Client: My target is a SpoVG family protein from the Microgenomates group. Its site mixes acids, bases and amides with a few aromatic rings, across a loop and helices. How can an antibody Fv cover such a polar surface and repay the cost of displacing its water?

Target: MEMRDVKIKVFIKDKGNLIANANVSINTVLFSFVTIKGFQIWKSDRFNERLQEQVNITPPTKQTYGRYTPQVFFEDKNKWFELEQMVYDAFNTERQKGNSKPATEEVNIDDIPDNL

Starting Fv: VH: EVQLQESGPSLVKPSQTLSLTCSVTGDSIKYHAYSWIRKFPGNKLEYMGYIYNERNTKYHPSLKSRISITRDTSKNQHYLQLSSVTTEDTATYYCANTNKGYWGEGTLVTVSA VL: DIVLTQSPATLSVTPGDSVSLSCRASQSDDIPVHWYQQKSHESPRLLIKYTSLLQSGIPSRFSGSGSGTDFTLSINSVETEDFGMYFCQQYDKTPYTFGGGTKLEIK

The two are predicted to dock like this:
Amino acid sequence: MEMRDVKIKVFIKDKGNLIANANVSINTVLFSFVTIKGFQIWKSDRFNERLQEQVNITPPTKQTYGRYTPQVFFEDKNKWFELEQMVYDAFNTERQKGNSKPATEEVNIDDIPDNL
Amino acid sequence: EVQLQESGPSLVKPSQTLSLTCSVTGDSIKYHAYSWIRKFPGNKLEYMGYIYNERNTKYHPSLKSRISITRDTSKNQHYLQLSSVTTEDTATYYCANTNKGYWGEGTLVTVSA
Amino acid sequence: DIVLTQSPATLSVTPGDSVSLSCRASQSDDIPVHWYQQKSHESPRLLIKYTSLLQSGIPSRFSGSGSGTDFTLSINSVETEDFGMYFCQQYDKTPYTFGGGTKLEIK
């Protein structure tokens, strides 16, 4: 699977620990683009050293009785890390559309607990 | 467009503290980690450390006793301090956002009596 | 520490040649490798993240591959603008480390 054949659409969430959703379309040999909906970008209390931010990106999950079970699994962890980076890059692009470069006040408006 | 620029003295005496500033334009440093990397004579690169914020800072183990990386978000700058320098600290110093691949132009610092 | 060994140290080619630059990791944890280009008096330029993820704005003649301890940066049909230094980097395990570099130069 070549990561260049990936299209990502990000939907920013303004409240809570879930800060964005993403739909990931992967160009497959057999079926052309297949879209997997429901990737999640979470505010995290742990620093993600791969992404250099306190975020956690997960594939789609199903909630049953308060538990989240993954609906999608990537068997090659390095391919998952490549996709994770692409989702993060798309998230950053989308997040910056509202911020046209004033560096003021962005930290103070976070309703999510600062786990730093 | 994001730009990073290093500034500070080009000559530092042994035993002194090397202090450098990285000025960032085109993005806010509040949201991303920024790194210091140095290039020794002979083209060897060493990752010195990063700052995400005051609670998430990491240093190369060999430098941990004498390095400090800090930031001032109101000036959109981050800083390197390296204490007790020797001639072995002579290098070109870069600041960077390595995840996005943004690097400054680098500044040569010579440590000489 | 993970040592990244790049070979060859210098690679002399004619524009139009296709080349491969090697980066070997001292440990077999199958960590991803990132590739940078640095031309004389310029800042490093990120080419590839995570072994094979070509960065935006980088020509498609650049590609990366590898797994385990062996990683390769490939340039199909080298152009005159491609001459310079190439570094690999790992950003998975501290301390983060760079390879010693490969100089790509005109024959």
């Amino acid at each position: 699977m070549e990561m260049r054949d990936v299209k990502i659409k990000v939907f920013i969430k303004d409240k809570g620990n879930l800060i964005a959703n993403a739909n990931v379309s992967i160009n497959t040999v057999l079926f052309s683009f297949v879209t997997i909906k429901g990737f999640q970008i979470w505010k995290s209390d742990r620093f993600n050293e791969r992404l250099q931010e306190q975020v956690n990106i997960t594939p789609p999950t199903k909630q049953t009785y308060g538990r989240y079970t993954p609906q999608v699994f990537f068997e090659d962890k390095n391919k998952w890390f490549e996709l994770e980076q692409m989702v993060y890059d798309a998230f950053n692009t989308e997040r910056q559309k509202g911020n046209s470069k004033p560096a003021t006040e962005e930290v103070n408006i976070d309703d999510i607990p600062d786990n730093l | 467009e994001v730009q990073l620029q290093e500034s500070g003295p080009s000559l530092v005496k042994p035993s002194q503290t090397l202090s450098l500033t990285c000025s960032v334009t085109g993005d806010s440093i509040k949201y991303h980690a920024y790194s210091w990397i140095r290039k020794f004579p002979g083209n060897k690169l060493e990752y010195m450390g990063y700052i995400y914020n005051e609670r998430n800072t990491k240093y190369h183990p060999s430098l941990k006793s004498r390095i400090s990386i800090t930031r001032d978000t109101s000036k959109n700058q981050h800083y390197l301090q390296l204490s007790s320098v020797t001639t072995e600290d002579t290098a070109t110093y870069y600041c960077a956002n390595t995840n996005k691949g943004y690097w400054g132009e680098g500044t040569l610092v010579t440590v000489s009596a | 520490d993970i040592v990244l060994t790049q070979s060859p140290a210098t690679l002399s080619v004619t524009p139009g040649d296709s080349v491969s630059l090697s980066c070997r990791a001292s440990q077999s944890d199958d960590i991803p490798v990132h590739w940078y280009q640095q031309k004389s008096h310029e800042s490093p330029r990120l080419l590839i993240k995570y072994t094979s993820l070509l960065q935006s704005g980088i020509p498609s003649r650049f590609s990366g591959s590898g797994s385990g301890t062996d990683f390769t940066l490939s340039i199909n049909s080298v152009e005159t603008e491609d001459f310079g230094m190439y570094f690999c980097q790992q950003y998975d395990k501290t301390p983060y480390t760079f390879g010693g570099g490969t100089k790509l130069e005109i024959k």

Consultant: It needs close fit and well-placed polar partners. Every structure and outcome here is computed, a prediction of binding rather than a measurement. Numbering runs sequentially along each chain, and residues not marked heavy or light are the target's. Each mutant is built on, and compared with, the current lead, initially your Fv.

Client: What does heavy N99T do in CDR-H3?

Consultant: Predicted affinity falls. The asparagine lies against target L51 and Q52, hydrogen-bonding to the R50 backbone and Q85. The mutant has no reliable placement; shorter, branched threonine probably cannot bridge those partners.

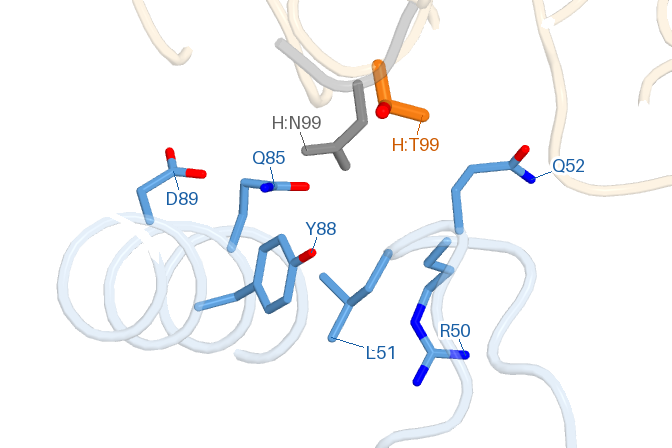
Heavy N99T near target R50 and Q85, with the old side chain gray, the new orange and the target blue. Here and below, any dashes link polar atoms that lie close in one sampled model; the discussion ignores those that don't recur across predictions.

Client: And heavy H32E, in CDR-H1?

Consultant: It ranks worse, with an uncertain pose. Histidine only grazes target Q52, E53, Y88, N92 and R95. An acid may be unwelcome so near E53.

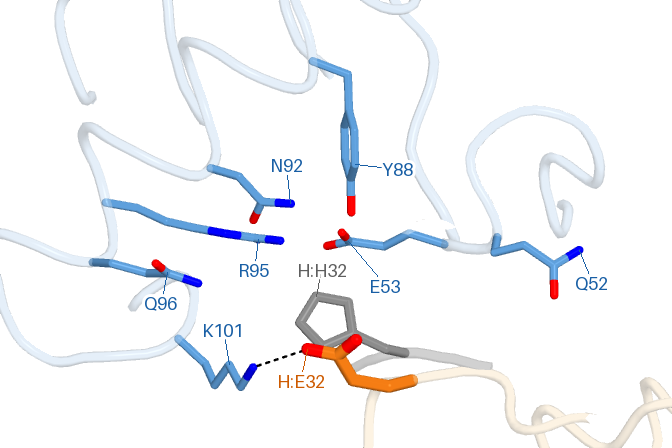
Heavy H32E among target Q52, E53 and Y88.

Client: Heavy Y52S in CDR-H2, with heavy N99W?

Consultant: Predicted affinity is lower, and no dependable pose emerges. Serine removes a ring resting on target F47, E53 and Q54, while tryptophan may crowd the asparagine's niche. Either could be responsible.

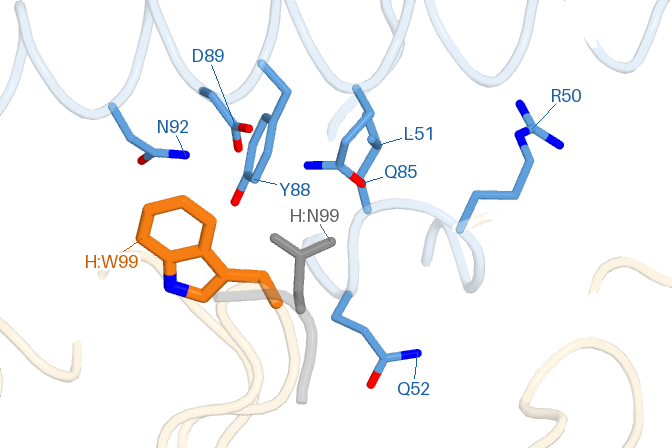
Heavy N99W near target L51, Q52 and Q85.

Client: Heavy Y50R, in CDR-H2?

Consultant: Predicted affinity rises sharply, making this the current lead. Like tyrosine, arginine lies against target F47, but it adds a salt bridge to E49, probably the main benefit. The pose shifts: heavy K58 loses its own bridge to E49, while heavy T98, light P32 and light Y91 settle against Q52, F81 and E49, respectively.

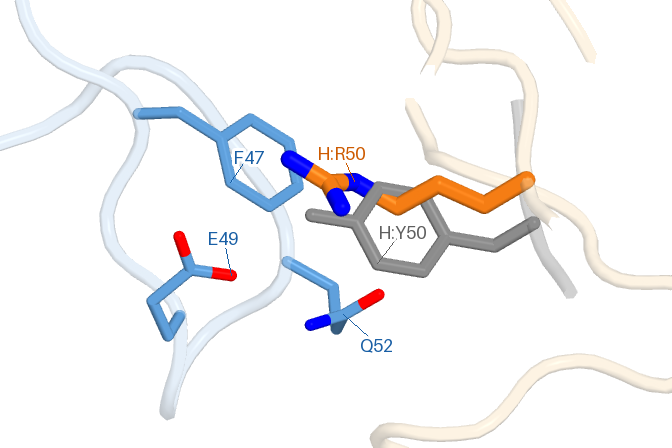
Heavy Y50R beside target F47 and E49.

Client: Heavy D27P in CDR-H1, plus heavy R55K in CDR-H2?

Consultant: The ranking hardly moves, so the lead stays. Proline trades a hydrogen bond to target Q96 for simple contact. Neither arginine nor lysine at heavy 55 steadily reaches the target.

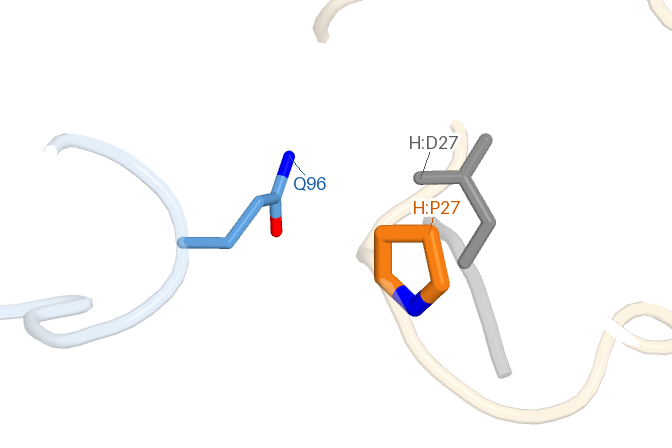
Heavy D27P beside target Q96.

Client: Heavy Y52R and heavy N53L, both in CDR-H2?

Consultant: That ranks far worse and cannot be placed reliably. The asparagine merely brushes target Q54, but the tyrosine now hydrogen-bonds to the Q54 backbone besides covering F47. Losing it is the likelier cause.

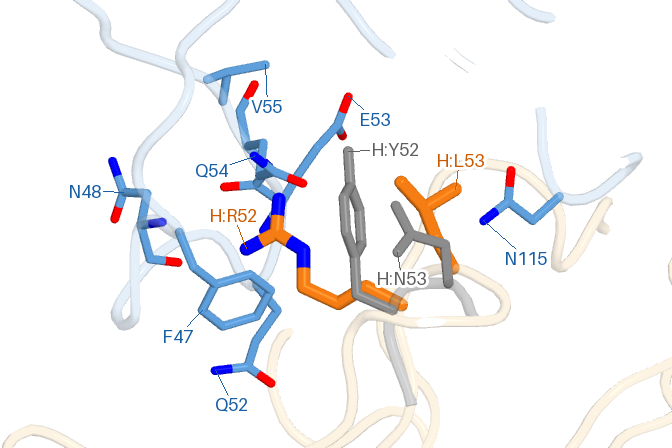
Heavy Y52R and N53L overlaid on the lead's pose, near target F47 and Q54.

Client: Heavy E54Y in CDR-H2, with light T94Y in CDR-L3?

Consultant: Predicted affinity is much lower, and the pose is unresolved. The glutamate has no steady partner and the threonine just skims target E49, so lost contacts explain little. The rings may be too bulky.

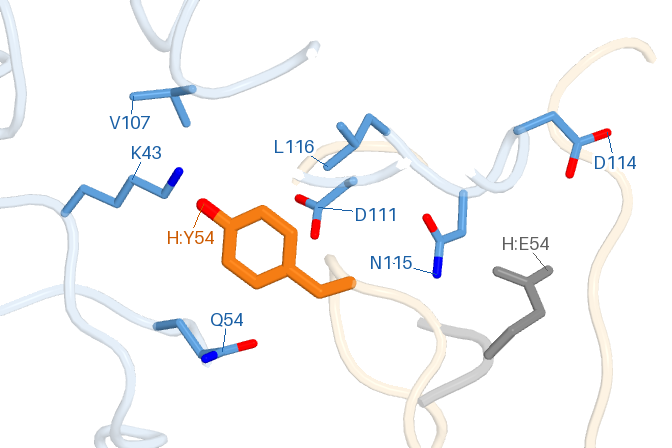
Heavy E54Y overlaid on the lead's pose, near target K43 and Q54.

Client: Heavy R50I with heavy Y52H?

Consultant: They are predicted to destabilize the complex greatly, leaving no trustworthy pose. Isoleucine cannot form the salt bridge to target E49, and histidine may cover F47 less well than tyrosine.

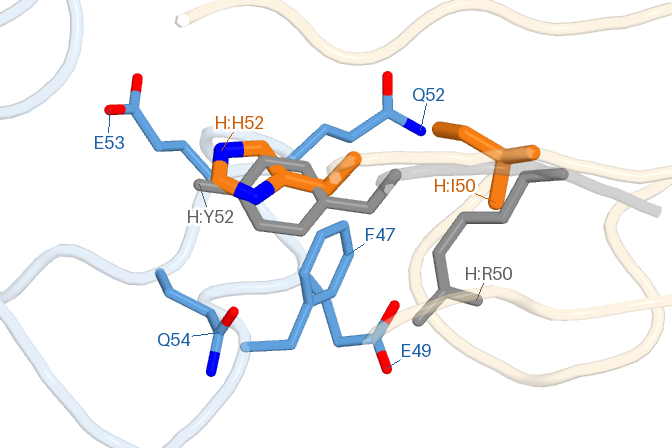
Heavy R50I and Y52H near target F47, E49 and Q54.

Client: Heavy D27N by itself?

Consultant: Predicted affinity is essentially unchanged, so it is not kept. The amide hydrogen-bonds to target Q96 as the acid does, suggesting that charge is dispensable here.

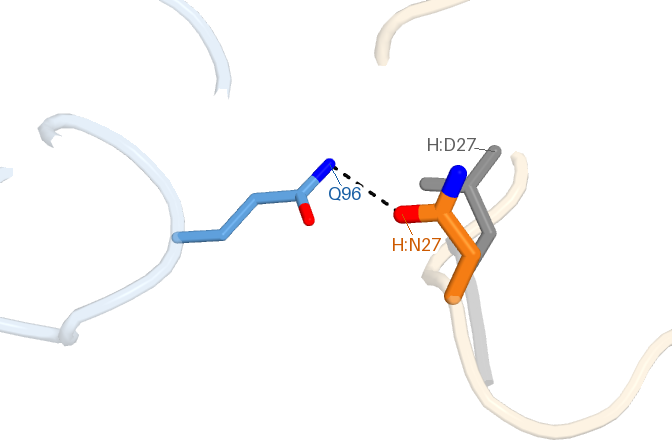
Heavy D27N next to target Q96.

Client: What about light T94P?

Consultant: This mutant ranks worse. Proline touches target E49 more fully than threonine, but heavy A33 loses F47 and heavy T98 loses Q52. Other contacts form, so the cause is unclear.

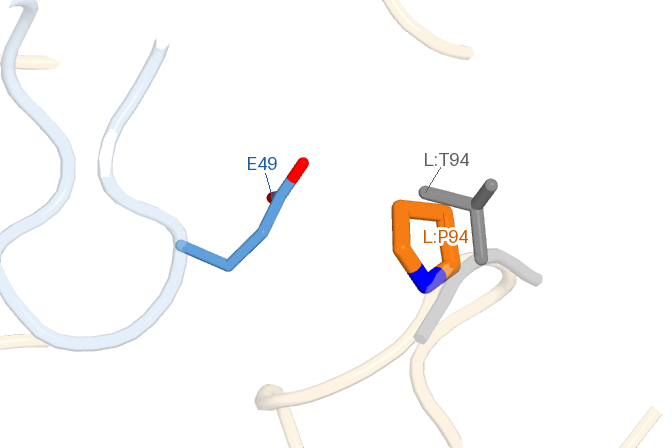
Light T94P beside target E49.

Client: Heavy Y52L with heavy N99E?

Consultant: Predicted affinity falls steeply. Leucine keeps tyrosine's neighbors but loses the bond to the target Q54 backbone. Glutamate still bonds to Q85, yet gives up the R50 backbone and approaches acidic D89. Lost backbone bonds and repulsion could both contribute.

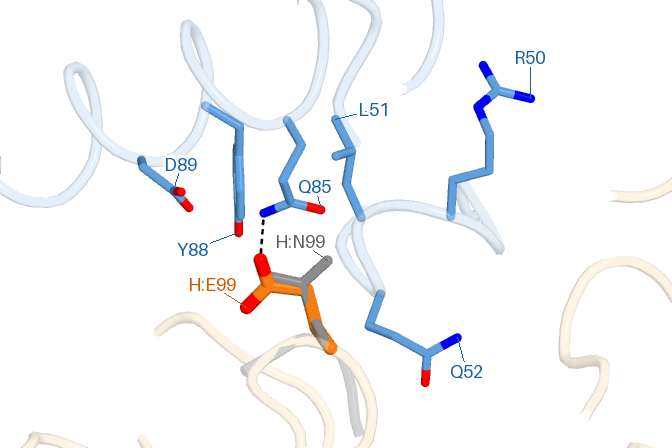
Heavy N99E near target R50, Q85 and D89.

Client: Light D29S in CDR-L1 and light L53D in CDR-L2?

Consultant: Predicted affinity is higher, and both join the current lead. The contacts explain this poorly: serine grazes target K77 as before, the new aspartate replaces leucine against like-charged E82, and light S52 loses its bond to E82. A new salt bridge from light D30 to K77 may compensate.

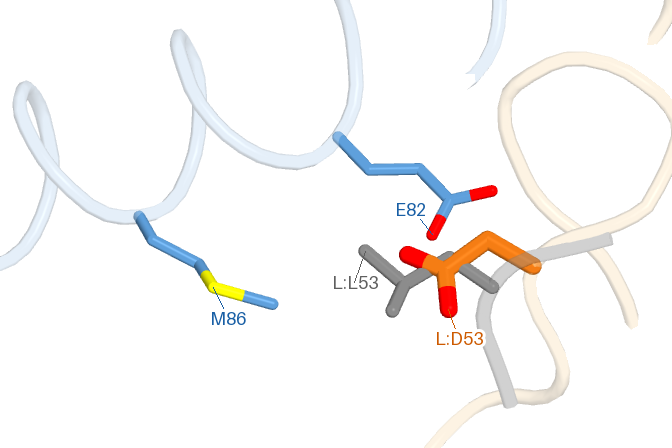
Light L53D near target E82 and M86.

Client: Light Y50H in CDR-L2, with light Y91Q in CDR-L3?

Consultant: The pair ranks far worse. Histidine still touches target F81 and Q85, but loses R50, E82 and the hydrogen bond to Q85. Glutamine only skims E49 and R50, where tyrosine sits snugly. Heavy-chain contacts with Q52 and Y88 also go, suggesting that the rings help seat the whole Fv.

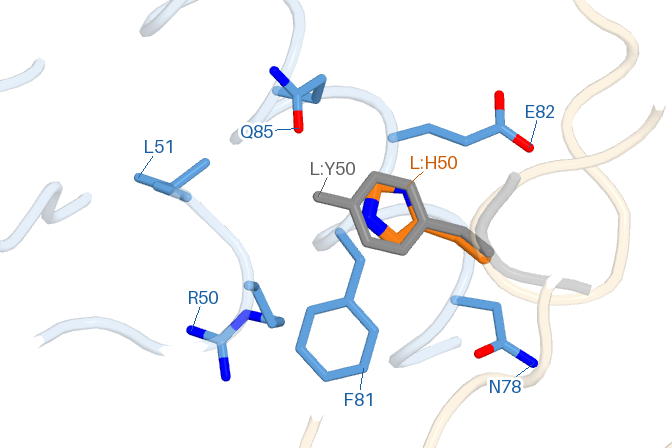
Light Y50H near target R50, F81 and Q85.

Client: Heavy S28T and heavy H32Q, in CDR-H1?

Consultant: Together they are predicted to stabilize the complex, and both enter the current lead. Threonine brushes target Q96, where serine has no steady contact. Glutamine keeps the hydrogen bond that histidine makes to Y88 in the previous lead, adds one to the L51 backbone, and nestles against Q52. Heavy N56 also bonds to Q54. The neutral, flexible amide plausibly helps, though its effect is not isolated.

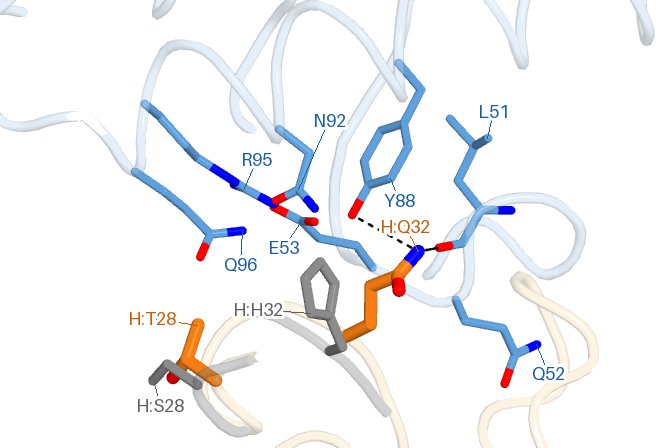
Heavy S28T and H32Q near target L51, Y88 and Q96.

Client: Heavy T28D with heavy A33L, in that same loop?

Consultant: Predicted affinity is far lower, with no credible pose. The threonine is peripheral, but the alanine fits against target F47 and Q52, bonding backbone to backbone with Q52. Leucine might force those backbones apart.

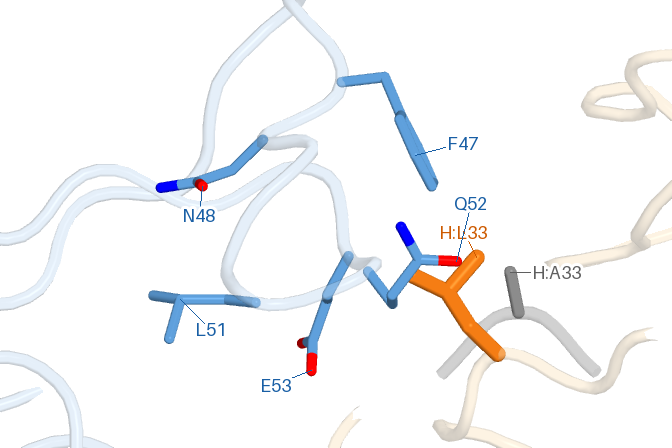
Heavy A33L overlaid on the lead's pose, near target F47 and Q52.

Client: Light S52T in CDR-L2, and light Y96I in CDR-L3?

Consultant: They rank much worse. Threonine bonds to target E82, which serine only grazes. Isoleucine, however, cannot reproduce tyrosine's hydrogen bonds to E49 and Q52, which probably outweighs that gain.

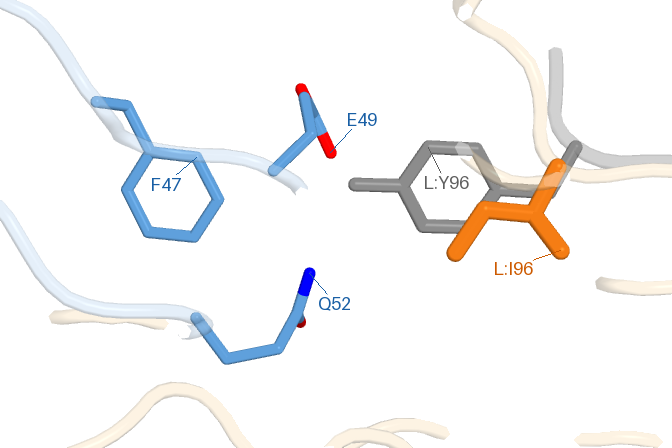
Light Y96I near target E49 and Q52.

Client: Light D30Y in CDR-L1, with light Y50V?

Consultant: Predicted affinity falls a long way. Replacing the aspartate removes the salt bridge to target K77, and the new ring finds no steady partner. Valine still touches F81 but loses R50 and the bond to Q85. Heavy Q32 also slips from L51 and Q52. A new bridge from light K49 to D89 apparently cannot compensate.

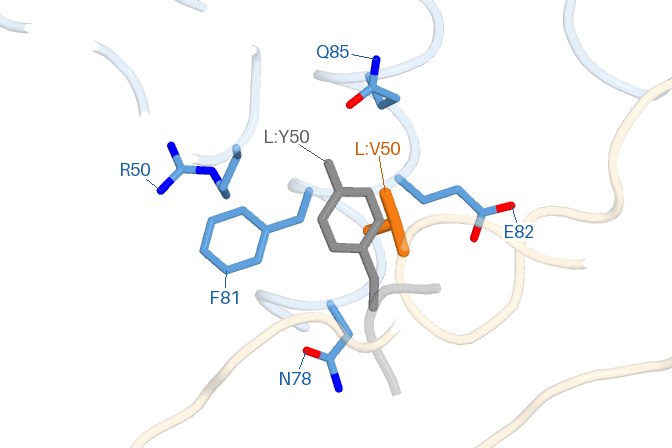
Light Y50V near target R50, F81 and Q85.

Client: Light Y91F with light Y96E?

Consultant: Predicted affinity is lower. Phenylalanine keeps target R50 but loses E49. Glutamate forfeits tyrosine's bonds to E49 and Q52 and sets a negative charge beside E49, a likely penalty.

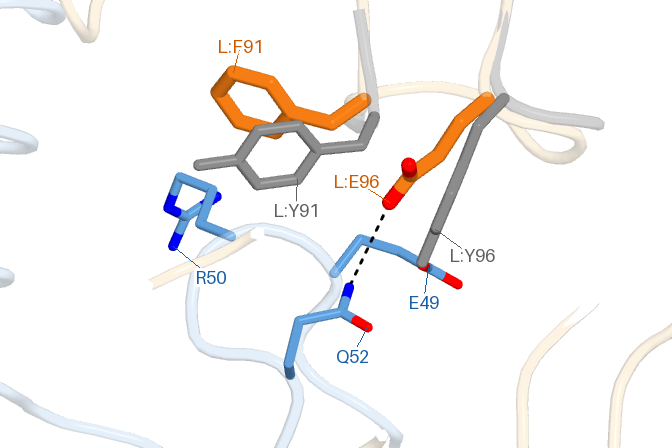
Light Y91F and Y96E near target E49, R50 and Q52, with the old binder overlaid on the new pose.

Client: Which design comes out best overall?

Consultant: The one carrying heavy S28T, H32Q and Y50R with light D29S and L53D. It ranks far better than the start, and its modelled interface is confident.

Final Fv: VH: EVQLQESGPSLVKPSQTLSLTCSVTGDTIKYQAYSWIRKFPGNKLEYMGRIYNERNTKYHPSLKSRISITRDTSKNQHYLQLSSVTTEDTATYYCANTNKGYWGEGTLVTVSA VL: DIVLTQSPATLSVTPGDSVSLSCRASQSSDIPVHWYQQKSHESPRLLIKYTSDLQSGIPSRFSGSGSGTDFTLSINSVETEDFGMYFCQQYDKTPYTFGGGTKLEIK

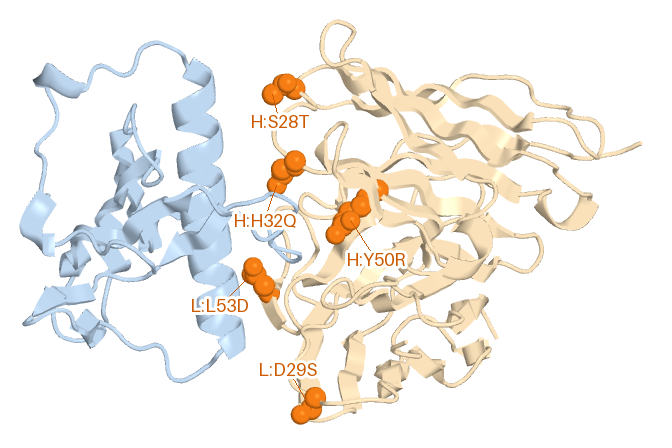
The final complex, target pale blue and binder pale orange, with substituted side chains as orange spheres.

Client: So what does this target want?

Consultant: The predictions favor gripping the target loop from F47 to Q54. Arginine at heavy 50, the clearest single gain, covers F47 and pairs with E49. Neutral amides at heavy 32 and 99 link that loop's backbone to helical Y88 and Q85.

Paired substitutions suggest, less firmly, keeping heavy 33 small, an acid at light 30 for K77, and tyrosines at heavy 52 and light 50, 91 and 96, which offer both broad contact and a hydroxyl. Heavy 27 is tolerant.

The predictions discourage shrinking those rings, adding bulk at heavy 33 or 99, proline at light 94, and acids at heavy 32, heavy 99 or light 96, although light D53 is tolerated beside target E82.